Side-chain replacements in a minibinder against the DRBM domain of ribonuclease 3

The target was the DRBM domain of ribonuclease 3 from Mycolicibacterium paratuberculosis.

Target sequence: DWKTSLQELTAARGMGAPSYLVTSTGPDHDKEFTAVVVVADTEYGTGVGRSKKEAEQKAAAATWKALDV

Starting binder sequence: MSPGERMAAERALFNLMRQLEKLLRAYKAGELSEEELAEKLEKLVKVARKASEFVPDRFWDEAERIVREKGPEEAIKEIYRLAERELQ

The two are predicted to dock like this:
């Protein structure tokens, strides 16, 4: 679970808890969701999915990978 | 590229521009040395590239080239303009 992994990473580094900004596009029966991770007022990874949860998990994964430098 | 993917790319570019502005402001205020600015700029671009799936590689290739070839103040200004053009 990438959201959980990211929460653990940011907590271990004292960065503050991640939050997620989610928007959607498309008709009600065919929506596409875009999420971005925010940590301490800085935006990190983004994700796109067919549900809010999918988009958030993808954004969390992208963020985790970018921070694992 | 879907509308959502385009929105994600645009958001990443806007975020990059905001972060570049913050770095330049801190440098102009005397809060960072030129060496510290260079280090923070290199890391900013590296992290932003890894966090951004939907911004084309050609943009990041050029941004990384600018980081390597220019002094950091000039590089920030050039990468900012590069991002502006990408958004148009």
């Amino acid at each position: 679970d990438w959201k959980t992994s990211l929460q653990e990473l940011t907590a271990a580094r004292g960065m503050g808890a991640p939050s997620y900004l989610v928007t959607s596009t498309g008709p009600d029966h065919d929506k596409e969701f875009t999420a971005v991770v925010v940590v301490a007022d800085t935006e990190y990874g983004t994700g796109v999915g067919r549900s809010k949860k999918e988009a958030e998990q993808k954004a969390a994964a992208a963020t985790w990978k970018a921070l694992d430098v | 590229m879907s509308p959502g993917e385009r929105m994600a790319a645009e958001r990443a570019l806007f975020n990059l521009m905001r972060q570049l502005e913050k770095l330049l402001r801190a440098y102009k205020a005397g809060e960072l040395s030129e060496e510290e600015l260079a280090e923070k700029l290199e890391k900013l671009v590296k992290v932003a590239r890894k966090a951004s799936e939907f911004v084309p590689d050609r943009f990041w290739d050029e941004a990384e080239r600018i980081v390597r070839e220019k002094g950091p103040e000039e590089a920030i200004k050039e990468i900012y303009r590069l991002a502006e053009r990408e958004l148009q």

All structures and binding effects described here came from computation, and none was measured.

Step 1. Relative to the starting design, the initial running best, R11K was predicted to strongly disfavor complex formation. Binder R11, in helix 1, had formed a salt bridge with target E43, whereas the lysine variant could not be placed reliably on the target. Since lysine is also positive, the reach or hydrogen-bonding geometry of arginine's flat guanidinium group probably mattered beyond its charge.

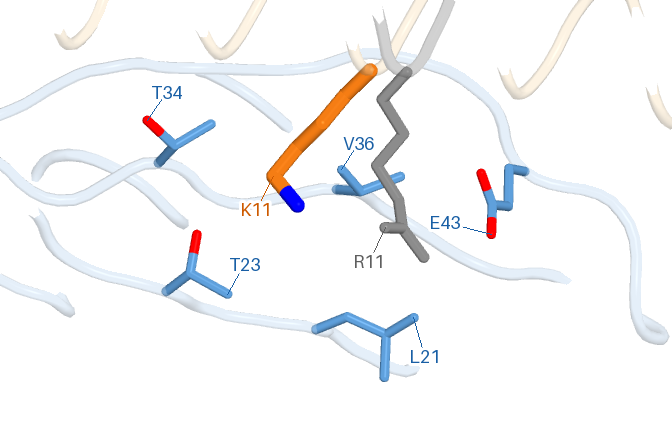
R11K near target V36 and E43, with the old side chain in gray, the new one in orange and target residues in blue. Dashes in these pictures mark polar contacts in a single prediction; only those that persist from model to model count as bonds in the text.

Step 2. S2R+G4L yielded a binder expected to grip the target far less firmly than the running best. Binder S2, in the N-terminal loop, had hydrogen-bonded to target E32, and the backbone of G4, in helix 1, to target E32 and T34. No dependable complex emerged. Bulkier side chains may have blocked this close approach, although their effects were not separated.

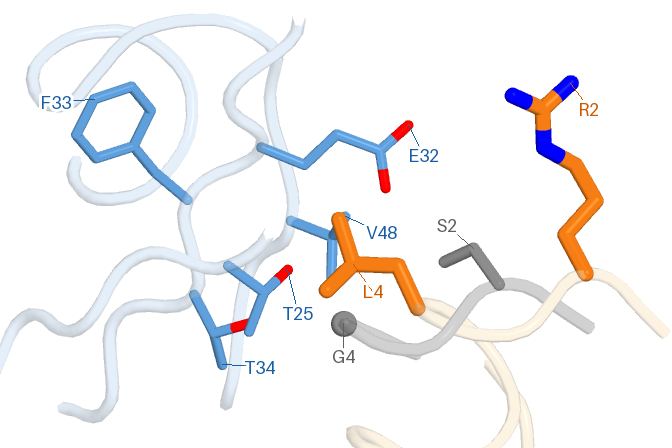
S2R+G4L beside target E32, T34 and V48.

Step 3. E5W+M7H+A51Y came out far behind the running best in the prediction. Binder E5 and M7, in helix 1, had rested against target V48 and T25, respectively, and A51, in helix 2, against target Y44. The variant had no well-defined binding mode. Any of the new rings might have been hard to accommodate, and the starting design was retained.

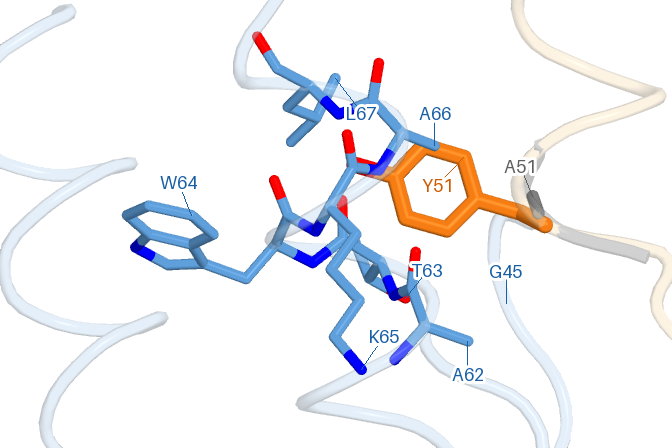
A51Y, overlaid on the earlier design's pose, near target G45, A62 and A66.

Step 4. Applied to this binder, K50A was predicted to be beneficial for binding. Like the lysine before it, the alanine in helix 2 lay against target A66, and binder K43 gained a hydrogen bond to the backbone of target V69. A nonpolar, helix-favoring residue plausibly suited the methyl group of target A66 better than a flexible, charged one. K50A was carried forward.

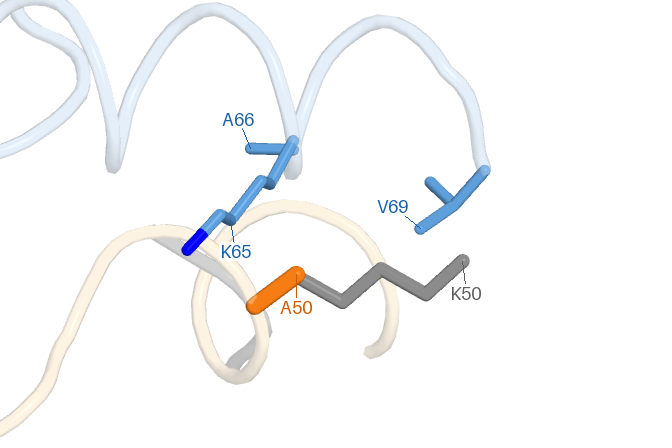
K50A facing target K65, A66 and V69.

Step 5. The computed effect of G4A+A29E was improved target engagement relative to the running best. Binder A4 kept the backbone hydrogen bond to target T34, lost that to E32, and now nestled against target E32 and V48. Binder position 29, in helix 1, made no lasting target contact before or after. The added methyl at position 4 was thus the likelier contributor, though it was not isolated. Both replacements were kept.

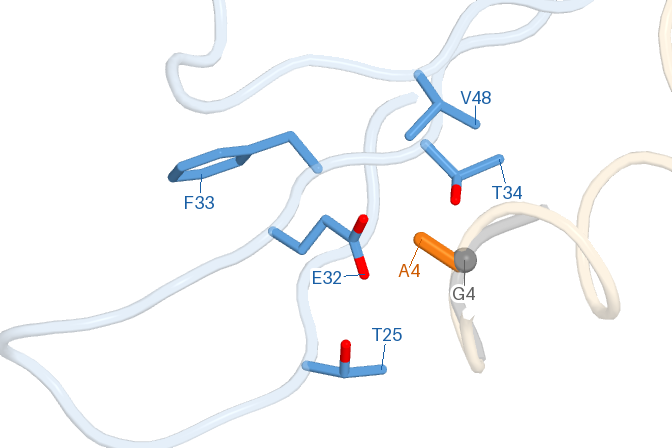
G4A among target E32, T34 and V48.

Step 6. Relative to the running best, Q19N+A51Q was predicted to greatly hinder complex formation. Binder Q19, in helix 1, had only grazed target T42 and E43, whereas binder A51 shared a backbone-to-backbone hydrogen bond with target T46. The variant could not be positioned with confidence. Glutamine may have been too large where the backbones met, but a cost from Q19N was not excluded.

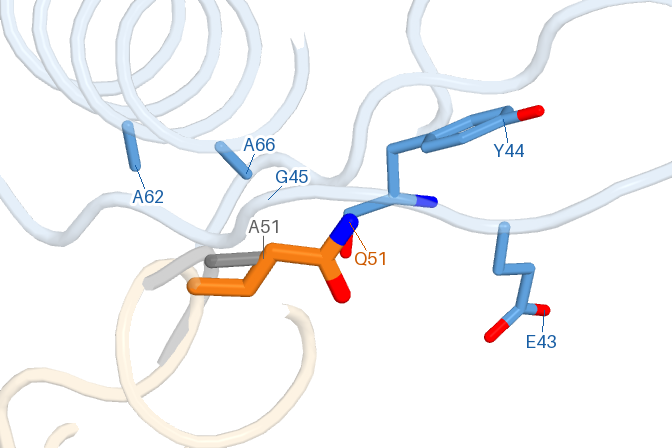
A51Q near target Y44, G45 and A62.

Step 7. A4I yielded a binder modelled to hold the target much less firmly than the running best. Binder A4 had fitted against target E32 and V48 while its backbone bonded to T34, and isoleucine left no credible bound arrangement. This single replacement suggested that the site had room for a methyl group but not for a large, β-branched side chain.

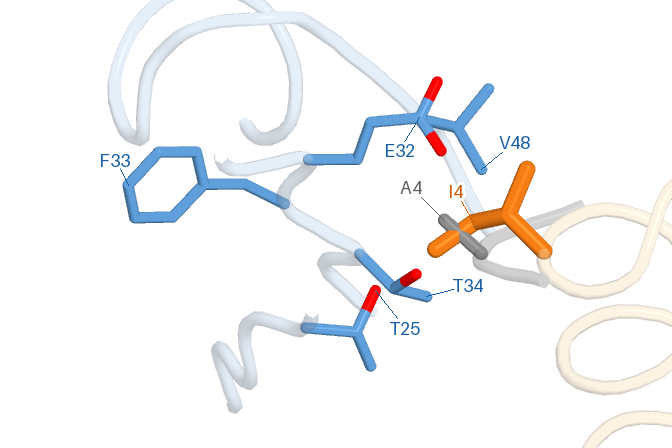
A4I beside target E32, T34 and V48.

Step 8. A4S+V47E was computed to fall far behind the running best. Binder A4 had contacted target E32 and V48, and V47, in helix 2, had leaned on target Y44; the new contacts could not be assigned. Both replacements put polar groups where nonpolar ones had packed, and the cost of stripping water from either, especially the glutamate, might have explained the loss.

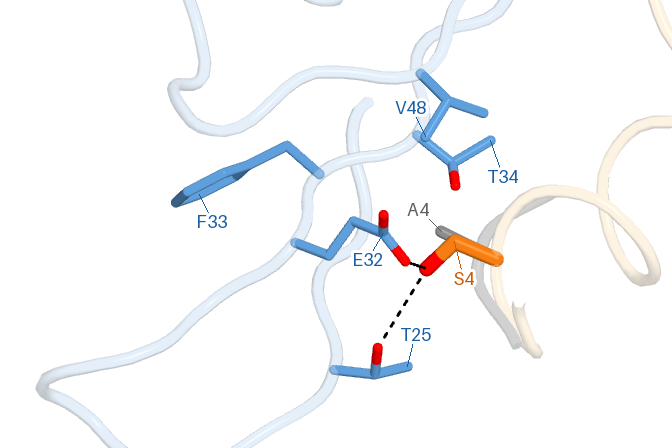
A4S with target E32, T34 and V48.

Step 9. Applied to the running best, V47I+A50G was predicted to be detrimental to binding. Binder I47 kept the contact with target Y44 and also reached L67, but binder G50 only skimmed target A62 and A66, losing alanine's packing on A66. That loss, or glycine's tendency to loosen a helix, may have outweighed the added contact, which was not itself shown to help.

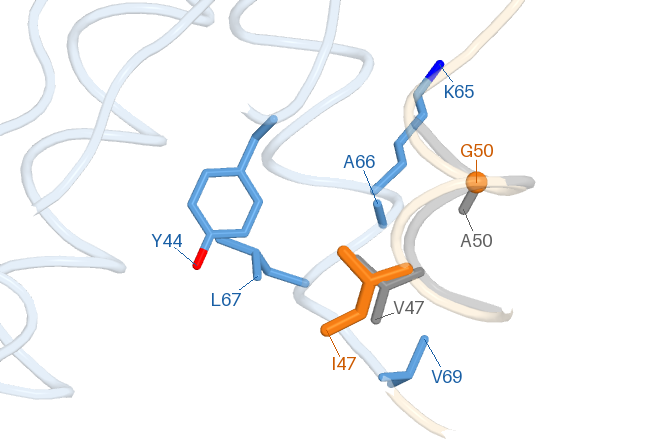
V47I+A50G opposite target Y44, A66 and L67.

Step 10. With P3E+A50 left aside, see below.

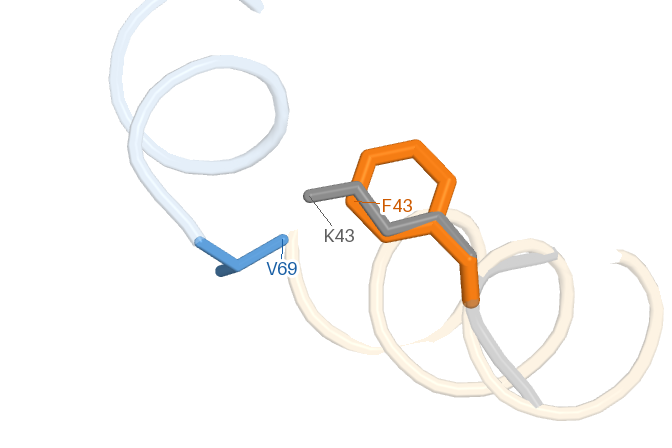
K43F, overlaid on the earlier design's pose, beside target V69.

Step 11. Relative to the running best, P3E+A50K was predicted to strongly disfavor association. Binder E3 settled against target T25, which proline had only brushed, and binder K50 touched target A66 as alanine had. These contacts did not explain so large a loss. Restoring lysine undid the favorable replacement of step 4, and the glutamate may also have been repelled by nearby target E32.

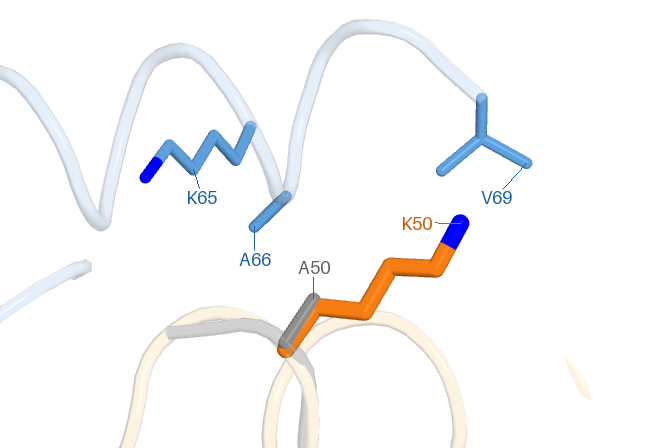
A50K facing target K65, A66 and V69.

Step 12. N15D yielded a binder expected to grip far more weakly than the running best. Binder N15, in helix 1, had lain against target E43 and hydrogen-bonded to its backbone; with aspartate, no reliable complex was found. Aspartate has nearly the same shape but lacks the amide hydrogen-bond donor and is negative, so a lost bond and repulsion from target E43 were both plausible causes.

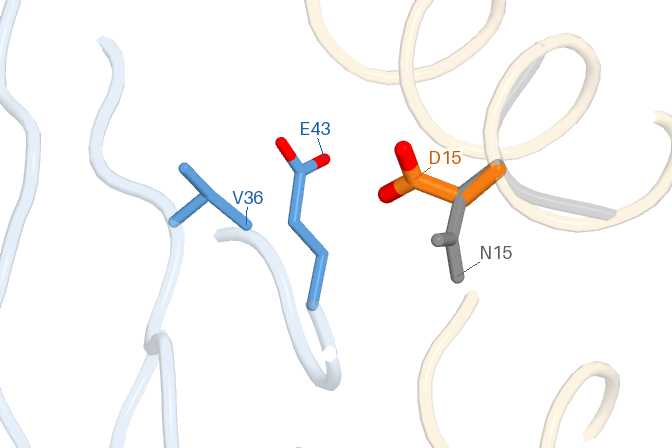
N15D, overlaid on the earlier design's pose, near target V36 and E43.

Step 13. V47I+A50K came out behind the running best in the calculation. Binder I47 still met target Y44, and K50 still met target A66, so the contacts offered no clear explanation. The result agreed with the preference for alanine over lysine in step 4, although V47I, shared with step 9, might have carried its own cost.

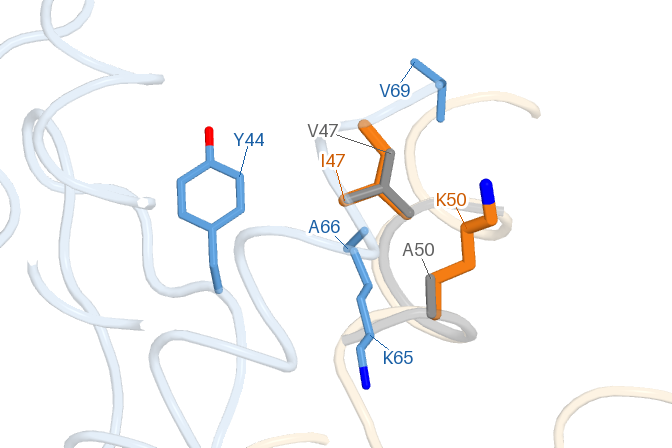
V47I+A50K opposite target Y44, K65 and A66.

Step 14. Applied to the running best, K46G+A51E was predicted to be highly detrimental to binding. Binder K46, in helix 2, had made only glancing contact with target V69, while the A51 backbone had bonded to that of target T46. The variant's placement was uncertain. As in steps 3 and 6, a larger residue at position 51 may have crowded the interface, though glycine could also have weakened the helix.

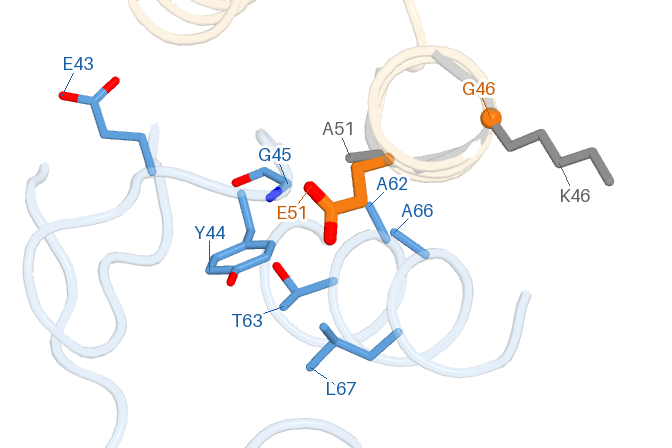
K46G+A51E, overlaid on the earlier design's pose, near target Y44, G45 and A66.

Step 15. The computed effect of P3T+F14R was better target engagement than with the running best. In helix 1, binder T3 sat against target T25, where proline had only grazed T25 and E32. Binder position 14 had no persistent target contact as either residue. Closer packing at position 3 may have helped, as might added positive charge on a helix facing acidic target residues. Both replacements were carried forward.

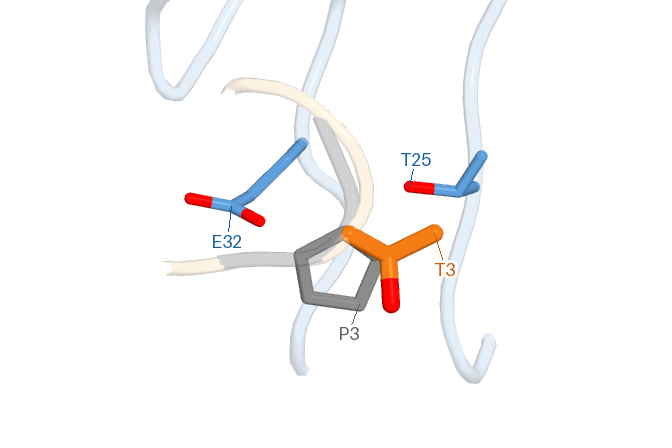
P3T beside target T25 and E32.

Step 16. Relative to the running best, R11K+R18Y+Q19K was predicted to strongly disfavor complex formation. Binder R11 and R18, in helix 1, had each formed a salt bridge with target E43, which binder Q19 scarcely reached, and R11 had also rested on target V36. No trustworthy arrangement remained. R11K alone had been very costly in step 1, and removing the charge of R18 may have compounded the loss.

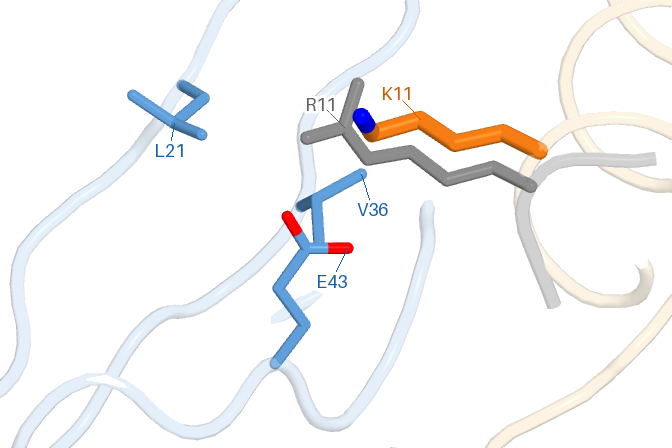
R11K near target L21, V36 and E43.

Step 17. A4G+R11H yielded a binder modelled to grip less firmly than the running best. Binder G4 made backbone hydrogen bonds to target E32 and T34 but lost alanine's packing. Binder H11 stayed against target V36, with a hydrogen bond to E43 in place of the salt bridge, and the backbone bond between binder A51 and target T46 disappeared. Histidine, flat but mostly neutral, seemed a partial substitute for arginine, although either replacement could have caused the decline.

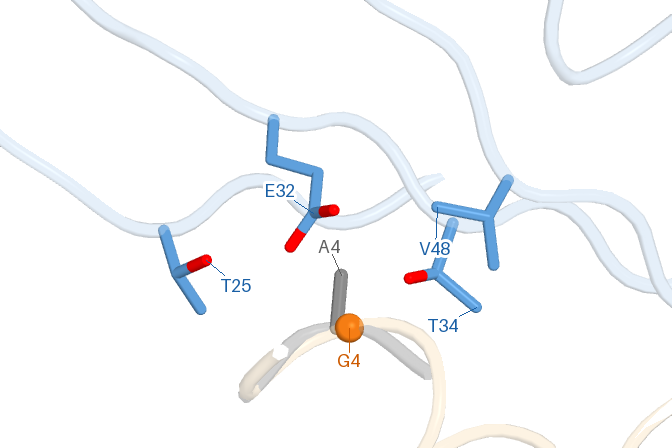
A4G among target E32, T34 and V48.

Step 18. A12S+A50I+E53Q came out ahead of the running best in the prediction. Binder I50 extended alanine's contact with target A66 to K65 and V69. Binder positions 12 and 53 had lacked stable contacts; now Q53, in a loop, lay against target A62, and S12, in helix 1, lightly touched target T46. Binder K43 lost its hydrogen bond to target V69. Broader packing plausibly outweighed that loss, though no replacement was isolated. All three were kept.

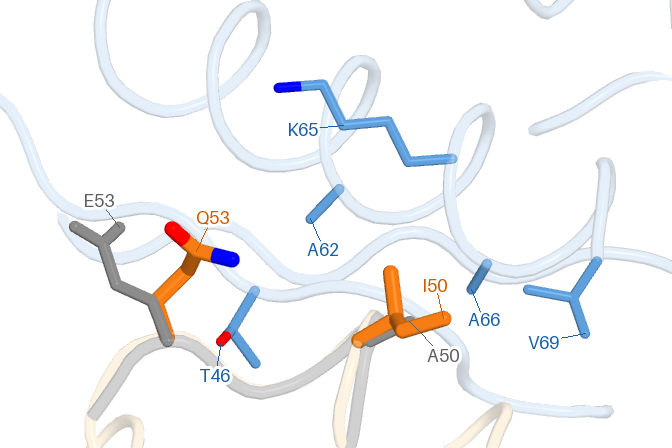
A50I+E53Q facing target A62, K65, A66 and V69.

The design from step 18 was the best overall, with predicted binding far better than that of the start. It carried P3T+G4A+A12S+F14R+A29E+K50I+E53Q.

Final binder sequence: MSTAERMAAERSLRNLMRQLEKLLRAYKEGELSEEELAEKLEKLVKVARIASQFVPDRFWDEAERIVREKGPEEAIKEIYRLAERELQ

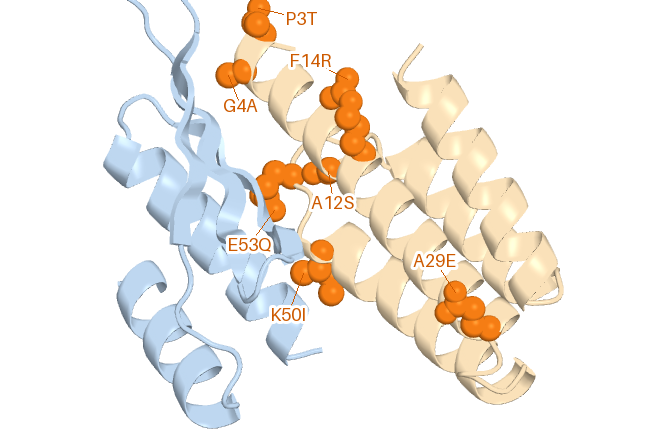
The final complex, with the target in pale blue, the binder in pale orange and side chains that differ from the start as orange spheres.

The predictions favored a binder whose first helix lay close to the target's strands. Alanine suited binder position 4, against target E32, T34 and V48, with binder S2 bonding to target E32 and binder T3 and M7 resting on target T25. Target E43 was best served by arginine at binder position 11 and a neutral amide at 15, supported by binder R18. In and after helix 2, the preferred design had valine at 47, a nonpolar side chain at 50 reaching target K65, A66 and V69, alanine at 51 beside the backbone of target T46, and glutamine at 53 against target A62.

The clearest replacements to avoid, each predicted to be very costly alone, were A4I, R11K and N15D, and lysine was also inferior to alanine at binder position 50. Larger residues at 51, glycine at 50 and glutamate at 3, 11 or 47 appeared unfavorable too, but were examined only alongside other replacements.